The target is a Brix domain-containing protein from Candidatus Micrarchaeota.

Target sequence: MAVYITTSKNPSQKTKTLCKAFSKLLPGSLSENRGRKGIEQIFMRAKLLGKSRVMLVYETDSLPSRICFMKIKAHSWEWAGAEIAISKFRVFRIPAELPDEIAANGPRGKEFDVLFDFDKPEGEDFIELRCERKNLSFIHRGKKLMELVL

Starting nanobody, numbered sequentially along its chain: QVQLVESGGGLVQAGDSLRLACAASGITISNYEMGWFRQAPGKEREYIARINRDGSKTYYADSVKGRYTISRDNAKNTAYLQMNSLKPEDTANYYCAARKQYFEGDDDELYNYWGQGTQVTVSS

Folding the sequences together gives this model.
């Protein structure tokens, strides 16, 4: 699994901070500035980089408010079935070294597993994405690394 | 091949009304949410209105709320925008758009298909 992370055009610093945190917490991911790229250029960029998903962070009133996903195919792309609504987020201390695997769990775990296209972990040391009805939490060894209120 | 063709634009006086139509081919619009956008010279494209697949829900940007009405006739594969109490600042190229998937937001990138636009000019 690999995610290409970017934003709507002209993102706020808060949105950039969120994308940077995602790039540290989603193994195999890459965050790039939106620049002037249109959707087809984003598709081509993600294909070139071998990413199966694009994660686009959109804003309301200069705050990150929605995450939309593109599914990348050999010659096309399509929007994934759901978006993530965000009311706020908090980044805690993110260690410089983290495992390169992640697993979604909780009542909404399957939903987010499909959105992110996570591979099943092969080992026992992985980042936990705890998927609750109104909350997403990135956790490693019992420590919260980032939390999104949905 | 999917085509959305807008019509009904023109030159009108401030205070007038105008009705735009968006005729679709290559898709069945009952499977799509339909939206209207506009773009004035030198400005970015602006969301105006959206209507869900069966027409039971409509949404409007604050700038046009109360003056514009979006509607659809799925049997004719056509969407409409009724524009009342037109102002010179409503002068723009008006675009019809279609999207298959529901999104909470109306960013133009979320729309799959676009028309070429029809010009509306409102003289002072």
């Amino acid at each position: 699994m690999a995610v290409y992370i970017t934003t709507s055009k002209n993102p706020s610093q808060k949105t950039k901070t969120l994308c940077k945190a995602f790039s540290k917490l989603l193994p195999g991911s890459l965050s790039e500035n939106r620049g002037r790229k249109g959707i087809e250029q984003i598709f081509m960029r993600a294909k070139l980089l071998g990413k199966s998903r694009v994660m686009l962070v959109y804003e309301t009133d200069s705050l990150p408010s929605r995450i939309c996903f593109m599914k990348i195919k050999a010659h096309s792309w399509e929007w994934a079935g759901a978006e993530i609504a965000i009311s706020k987020f908090r980044v805690f201390r993110i260690p410089a070294e983290l495992p390169d695997e992640i697993a979604a769990n909780g009542p909404r775990g399957k939903e987010f597993d499909v959105l992110f296209d996570f591979d099943k972990p092969e080992g026992e040391d992985f980042i936990e994405l705890r998927c609750e009805r109104k909350n997403l939490s990135f956790i490693h060894r019992g420590k919260k690394l980032m939390e999104l209120v949905l | 091949q999917v085509q959305l063709v807008e019509s009904g634009g023109g030159l009108v006086q401030a205070g007038d009304s105008l009705r735009l139509a968006c005729a679709a081919s290559g898709i069945t619009i009952s499977n799509y949410e339909m939206g209207w956008f506009r773009q004035a010279p030198g400005k970015e494209r602006e969301y105006i209105a959206r209507i869900n697949r069966d027409g039971s829900k409509t949404y409007y940007a604050d700038s046009v709320k109360g003056r514009y009405t979006i509607s659809r006739d799925n049997a004719k594969n056509t969407a409409y925008l009724q524009m009342n109490s037109l102002k010179p600042e409503d002068t723009a190229n008006y675009y019809c758009a279609a999207r298959k998937q529901y999104f909470e937001g109306d960013d133009d990138e979320l729309y799959n298909y676009w028309g070429q636009g029809t010009q509306v000019t409102v003289s002072s």

All structures and binding effects described here are computed, and none has been measured.

## Step 1: Positions 104 and 108

What do E104->L and D108->E do in the binder's CDR3 loop?

Predicted binding is stronger. E104 holds a negative charge near the target's E83. Leucine removes it, keeps the backbone hydrogen bond to E83, and packs against target R66, E83 and A85. Position 108 makes no lasting contact either way, so relief of repulsion at 104 is the likelier cause, though untested alone. This variant becomes the parent, the design on which further replacements are made.

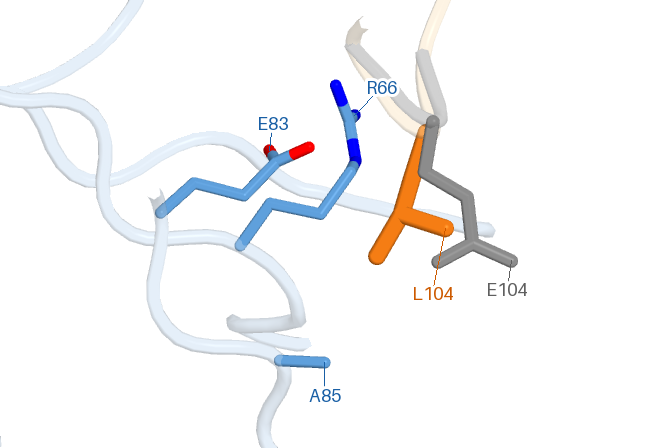
E104->L beside target R66, E83 and A85, with the old side chain gray, the new one orange and target residues blue. Dashes in these pictures mark polar contacts in a single prediction; a bond that most other predictions lack is treated as absent in the text.

## Step 2: Position 107

How does the parent respond to D107->F in CDR3?

The replacement is predicted to be very damaging. Phenylalanine packs against target Y58 and R66 but cannot keep the aspartate's salt bridge to R66, a loss that seems to go uncompensated in this setting. Binder L104 also leaves target A85, and binder L110 trades target Y58 for C68. The parent stays.

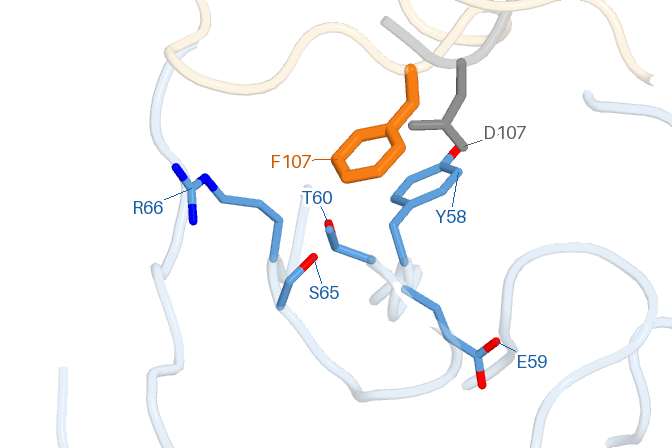
D107->F with target Y58, E59, T60, S65 and R66.

## Step 3: Position 109

What happens when E109->D shortens a CDR3 side chain?

The variant is a better predicted binder and becomes the parent. Both acids form a salt bridge with target R34, pack against I39 and Y58, and hydrogen-bond to Y58, while binder L104 loses its contact with target A85. These contacts do not explain the gain. Perhaps the shorter, less flexible aspartate gives up less freedom on binding.

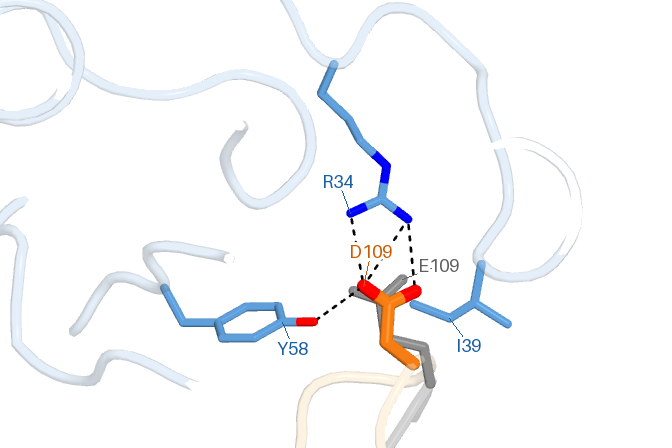
E109->D with target R34, I39 and Y58.

## Step 4: Positions 101, 104, 108 and 109

What follows from Q101->Y, L104->R, E108->R and D109->W, all in CDR3?

Predicted binding is far weaker, and the parent is kept. The variant cannot be placed reliably on the target, so only the old contacts offer clues. Tryptophan cannot reproduce the salt bridge from D109 to target R34, and R108 puts a positive charge where glutamate grazed target K9. Either could contribute, as could the larger side chains at 101 and 104.

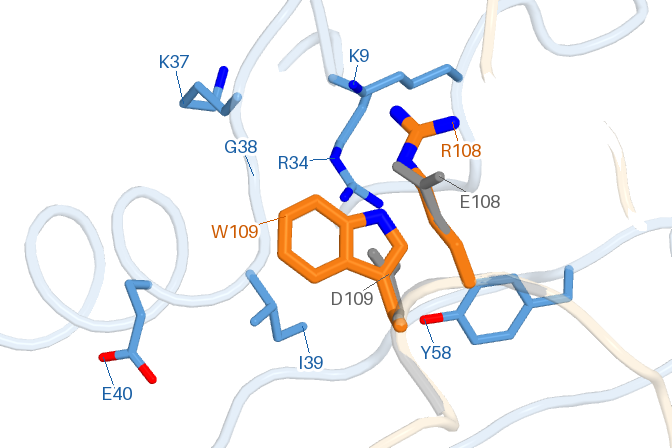
D109->W and E108->R laid onto the parent's pose, near target K9, R34, I39 and Y58.

## Step 5: Positions 33, 103, 105 and 109

How does E33->D in CDR1 fare with F103->P, G105->N and D109->E in CDR3?

The combination is expected to hurt badly and is dropped. No dependable binding mode emerges. Proline removes the ring that F103 rests against target C68, W79 and E83, and it restricts the backbone, making it a plausible culprit. However, D109->E also undoes the previous gain, and the effects at 33 and 105 cannot be separated out.

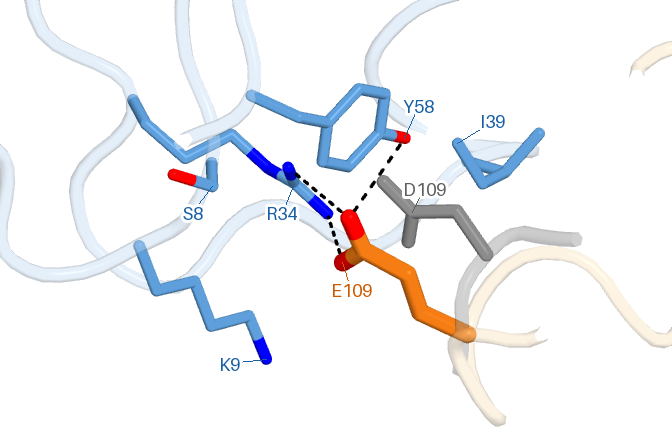
D109->E with target S8, K9, R34, I39 and Y58.

## Step 6: Positions 53, 102, 105 and 107

What comes of R53->P in CDR2 with Y102->I, G105->S and D107->F in CDR3?

Together they are predicted to be advantageous, and all four enter the new parent. Where G105 only brushes the target, serine hydrogen-bonds to R66 and E83, and its backbone also bonds to E83. F107 again trades the R66 salt bridge for packing on target Y58 and R66. Positions 53 and 102 have no stable contact before or after. Binder Q101 gains a hydrogen bond to the backbone of target G81, while F103 loses its packing on target C68 and L104 its packing on E83.

D107->F alone was predicted to be very damaging, so context matters. Serine may give R66 the polar partner that phenylalanine takes away, but this is not isolated, and the parent has also changed at 109 since step 2.

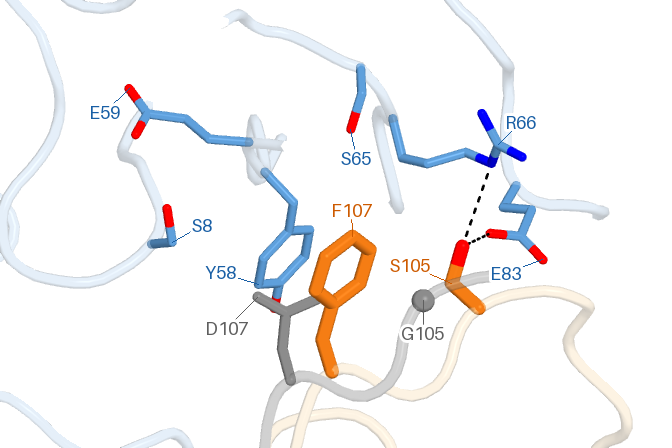
D107->F and G105->S with target Y58, R66 and E83.

## Step 7: Positions 101, 103, 107 and 110

What is the effect of Q101->S, F103->N, F107->Y and L110->I in CDR3?

This is a much poorer predicted binder, with no trustworthy pose, so the parent stands. Both F103 and L110 lie against target W79. Making one polar and rebranching the other may spoil that hydrophobic patch. Serine may also be too short to reach target G81, and the added hydroxyl at 107 cannot be judged separately.

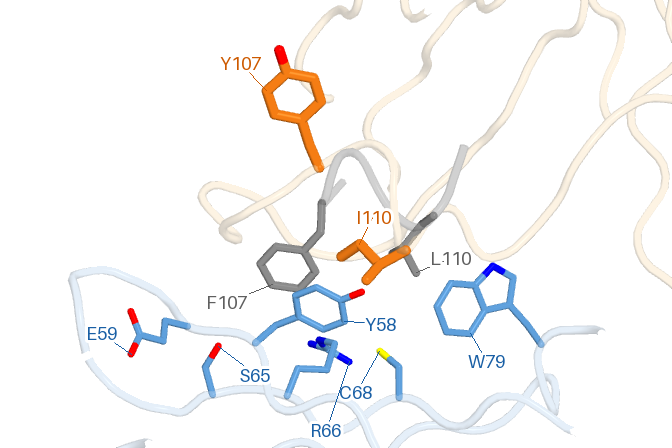
L110->I and F107->Y with target Y58, R66, C68 and W79.

## Step 8: Positions 104 and 109

Where do L104->H and D109->E in CDR3 leave the design?

Predicted binding is weaker, and neither is retained. Histidine keeps the backbone bond to target E83, and glutamate keeps the contacts with R34, I39 and Y58. Elsewhere, binder Q101 loses its bond to target G81 and S105 its backbone bond to E83, although L110 gains packing on target C68. The result fits the preference for aspartate in step 3, but histidine may share responsibility.

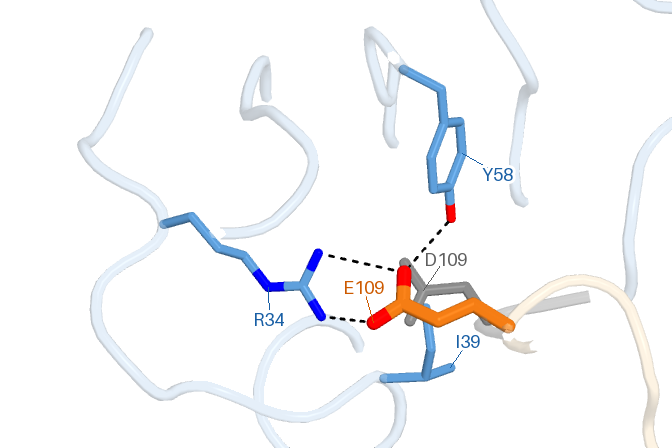
D109->E with target R34, I39 and Y58.

## Step 9: Positions 29 and 112

What do I29->F in CDR1 and N112->D in CDR3 bring?

The pair is predicted to be tolerated, without a clear gain, so the parent remains. Position 29 makes no lasting contact, and D112 only skims target W79. Binder F103 regains target C68 while Q101 loses its bond to G81, changes that may offset each other.

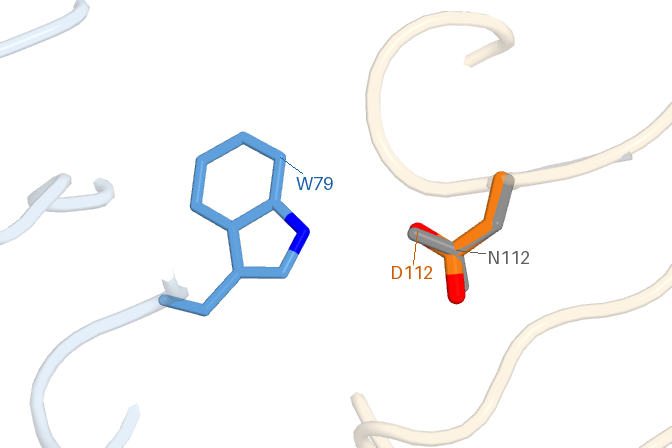
N112->D beside target W79.

## Step 10: Positions 29 and 106

And if I29->F is paired with D106->V in CDR3?

Predicted binding is essentially unchanged, as is the parent. Neither position engages the target steadily with either side chain, which probably explains why even removing a charge matters little here.

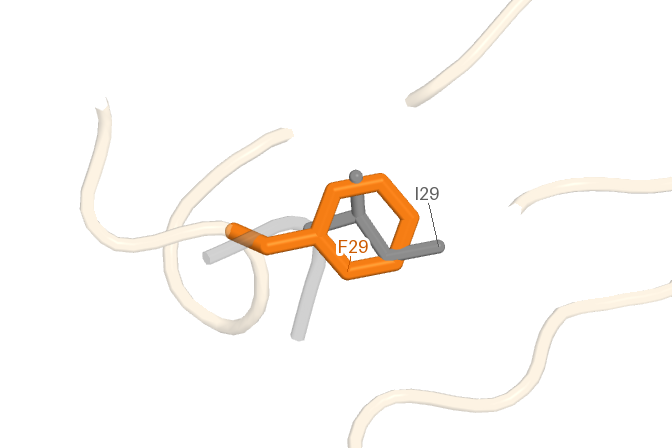
I29->F, with no target residue close enough to be drawn.

## Step 11: Positions 104 and 109

How do L104->I and D109->S in CDR3 compare with the parent?

They are expected to hurt severely and are discarded. The modelled complex has no convincing arrangement. Serine lacks the charge that pairs D109 with target R34, a likely cost. Isoleucine branches close to the backbone and could also disturb the bond from 104 to target E83.

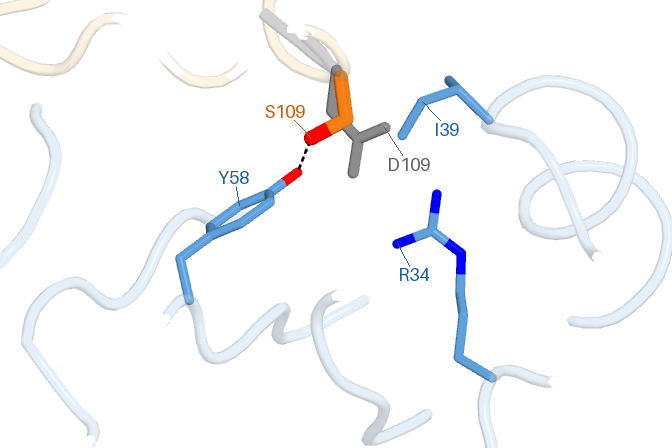
D109->S with target R34, I39 and Y58.

## Step 12: Position 101

What does Q101->L in CDR3 do alone?

It gives a poorer predicted binder, so glutamine stays. Leucine packs against target W79, and binder F103 gains contact with target G81, but the hydrogen bond to the G81 backbone is gone. A polar side chain seems to suit this loop better than extra hydrophobic contact, although step 9 suggests the bond itself is not indispensable.

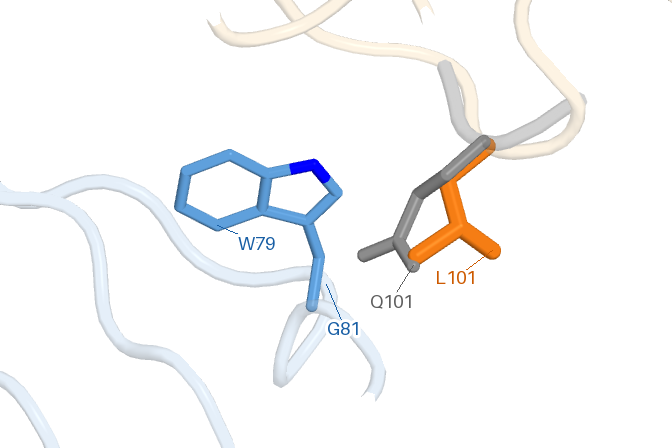
Q101->L with target W79 and G81.

## Step 13: Positions 104, 107, 109 and 110

What results from L104->I, F107->I, D109->E and L110->S in CDR3?

Predicted binding is much weaker, and the parent is retained. The binder shifts on the target. Its I102, I104 and I107 now meet target W79, which S110 scarcely reaches and F103 leaves. The bonds from 104 to target E83 and from Q101 to G81 disappear, as does packing from 107 to R66. E109 still pairs with target R34, so that salt bridge appears insufficient to hold the loop in place.

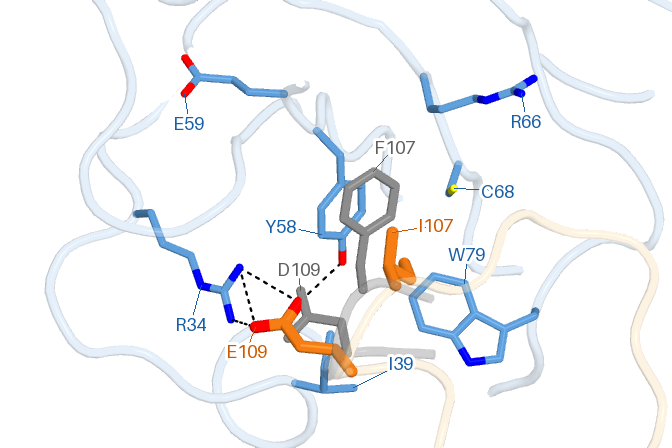
D109->E and F107->I with target R34, I39, Y58, R66 and W79.

## Step 14: Positions 104, 105, 107 and 109

How does CDR3 take L104->R, S105->R, F107->M and D109->V?

The set is predicted to be highly damaging and is not kept. No pose can be assigned with confidence. Valine cannot form the salt bridge to target R34, and arginine at 105 replaces a small hydrogen-bonding partner of target R66 with a bulky like charge. Both are reasonable suspects, but neither is tested alone.

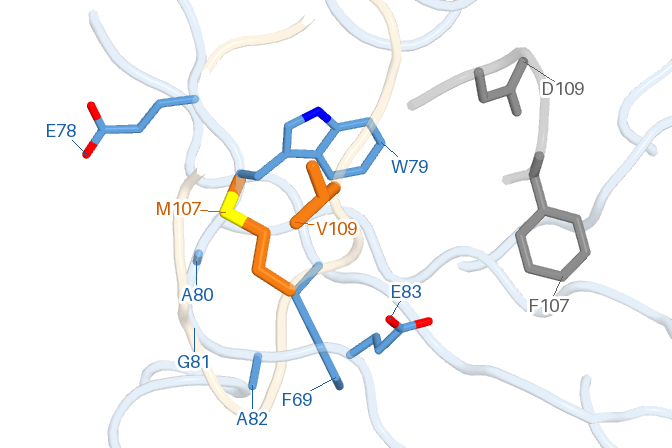
D109->V and F107->M laid onto the parent's pose, with target residues including F69, W79 and E83.

## Step 15: Positions 105 and 107

What if S105->W and F107->A move the bulk along CDR3?

The variant is a far poorer predicted binder, and the parent stays. W105 packs against target Y58 and R66, as F107 did, while A107 touches only Y58. The serine's hydrogen bonds to target R66 and E83 are lost. A ring at 105 apparently cannot stand in for the serine and phenylalanine together.

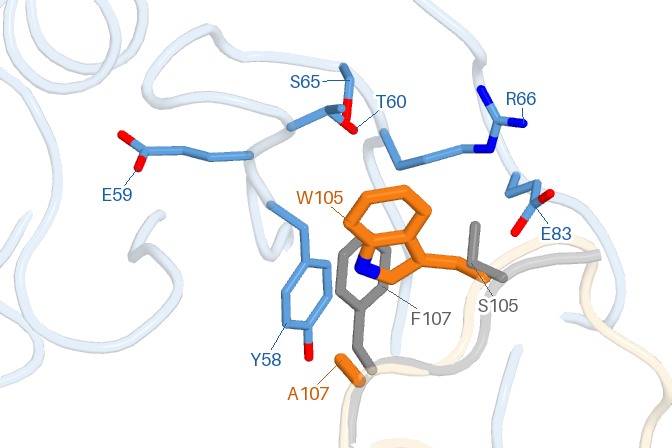
S105->W and F107->A with target Y58, R66 and E83.

## The resulting design

The best design comes from step 6 and carries R53->P, Y102->I, E104->L, G105->S, D107->F, D108->E and E109->D. Its predicted binding is far stronger than that of the starting nanobody, with moderate confidence in the modelled interface.

Final sequence: QVQLVESGGGLVQAGDSLRLACAASGITISNYEMGWFRQAPGKEREYIARINPDGSKTYYADSVKGRYTISRDNAKNTAYLQMNSLKPEDTANYYCAARKQIFLSDFEDLYNYWGQGTQVTVSS

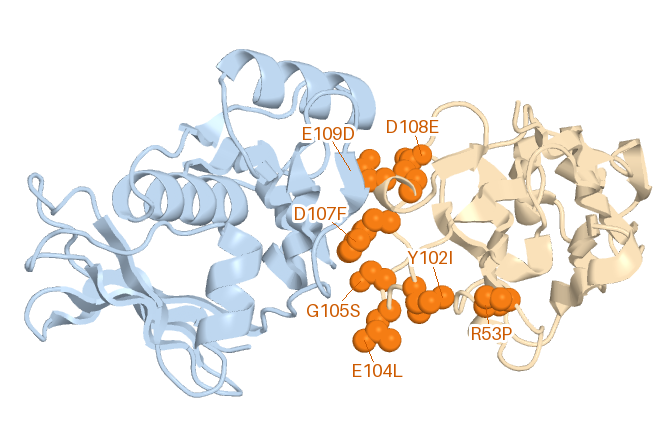
The final complex, with the target pale blue, the binder pale orange and side chains that differ from the start as orange spheres.

## What this target wants

The predictions favor an interface carried by CDR3. They prefer a short acid at binder position 109, pairing with target R34 beside Y58 and the helical I39. At 104 they favor leucine over an acid near target E83. A small polar serine at 105 links target R66 and E83, and phenylalanine at 107 covers the strand residues Y58 and R66. Hydrophobic F103 and L110 rest on target W79, while polar Q101 reaches the G81 backbone.

The predictions argue against leucine at 101 and against removing the acid at 107 with no other change. Variants that lose the charge at 109, put bulk at 105, or strip the hydrophobic side chain from 103 or 110 all have much weaker predicted binding, though each includes other replacements. Positions 29, 106 and 112 appear to accept the replacements tried, with no predicted benefit.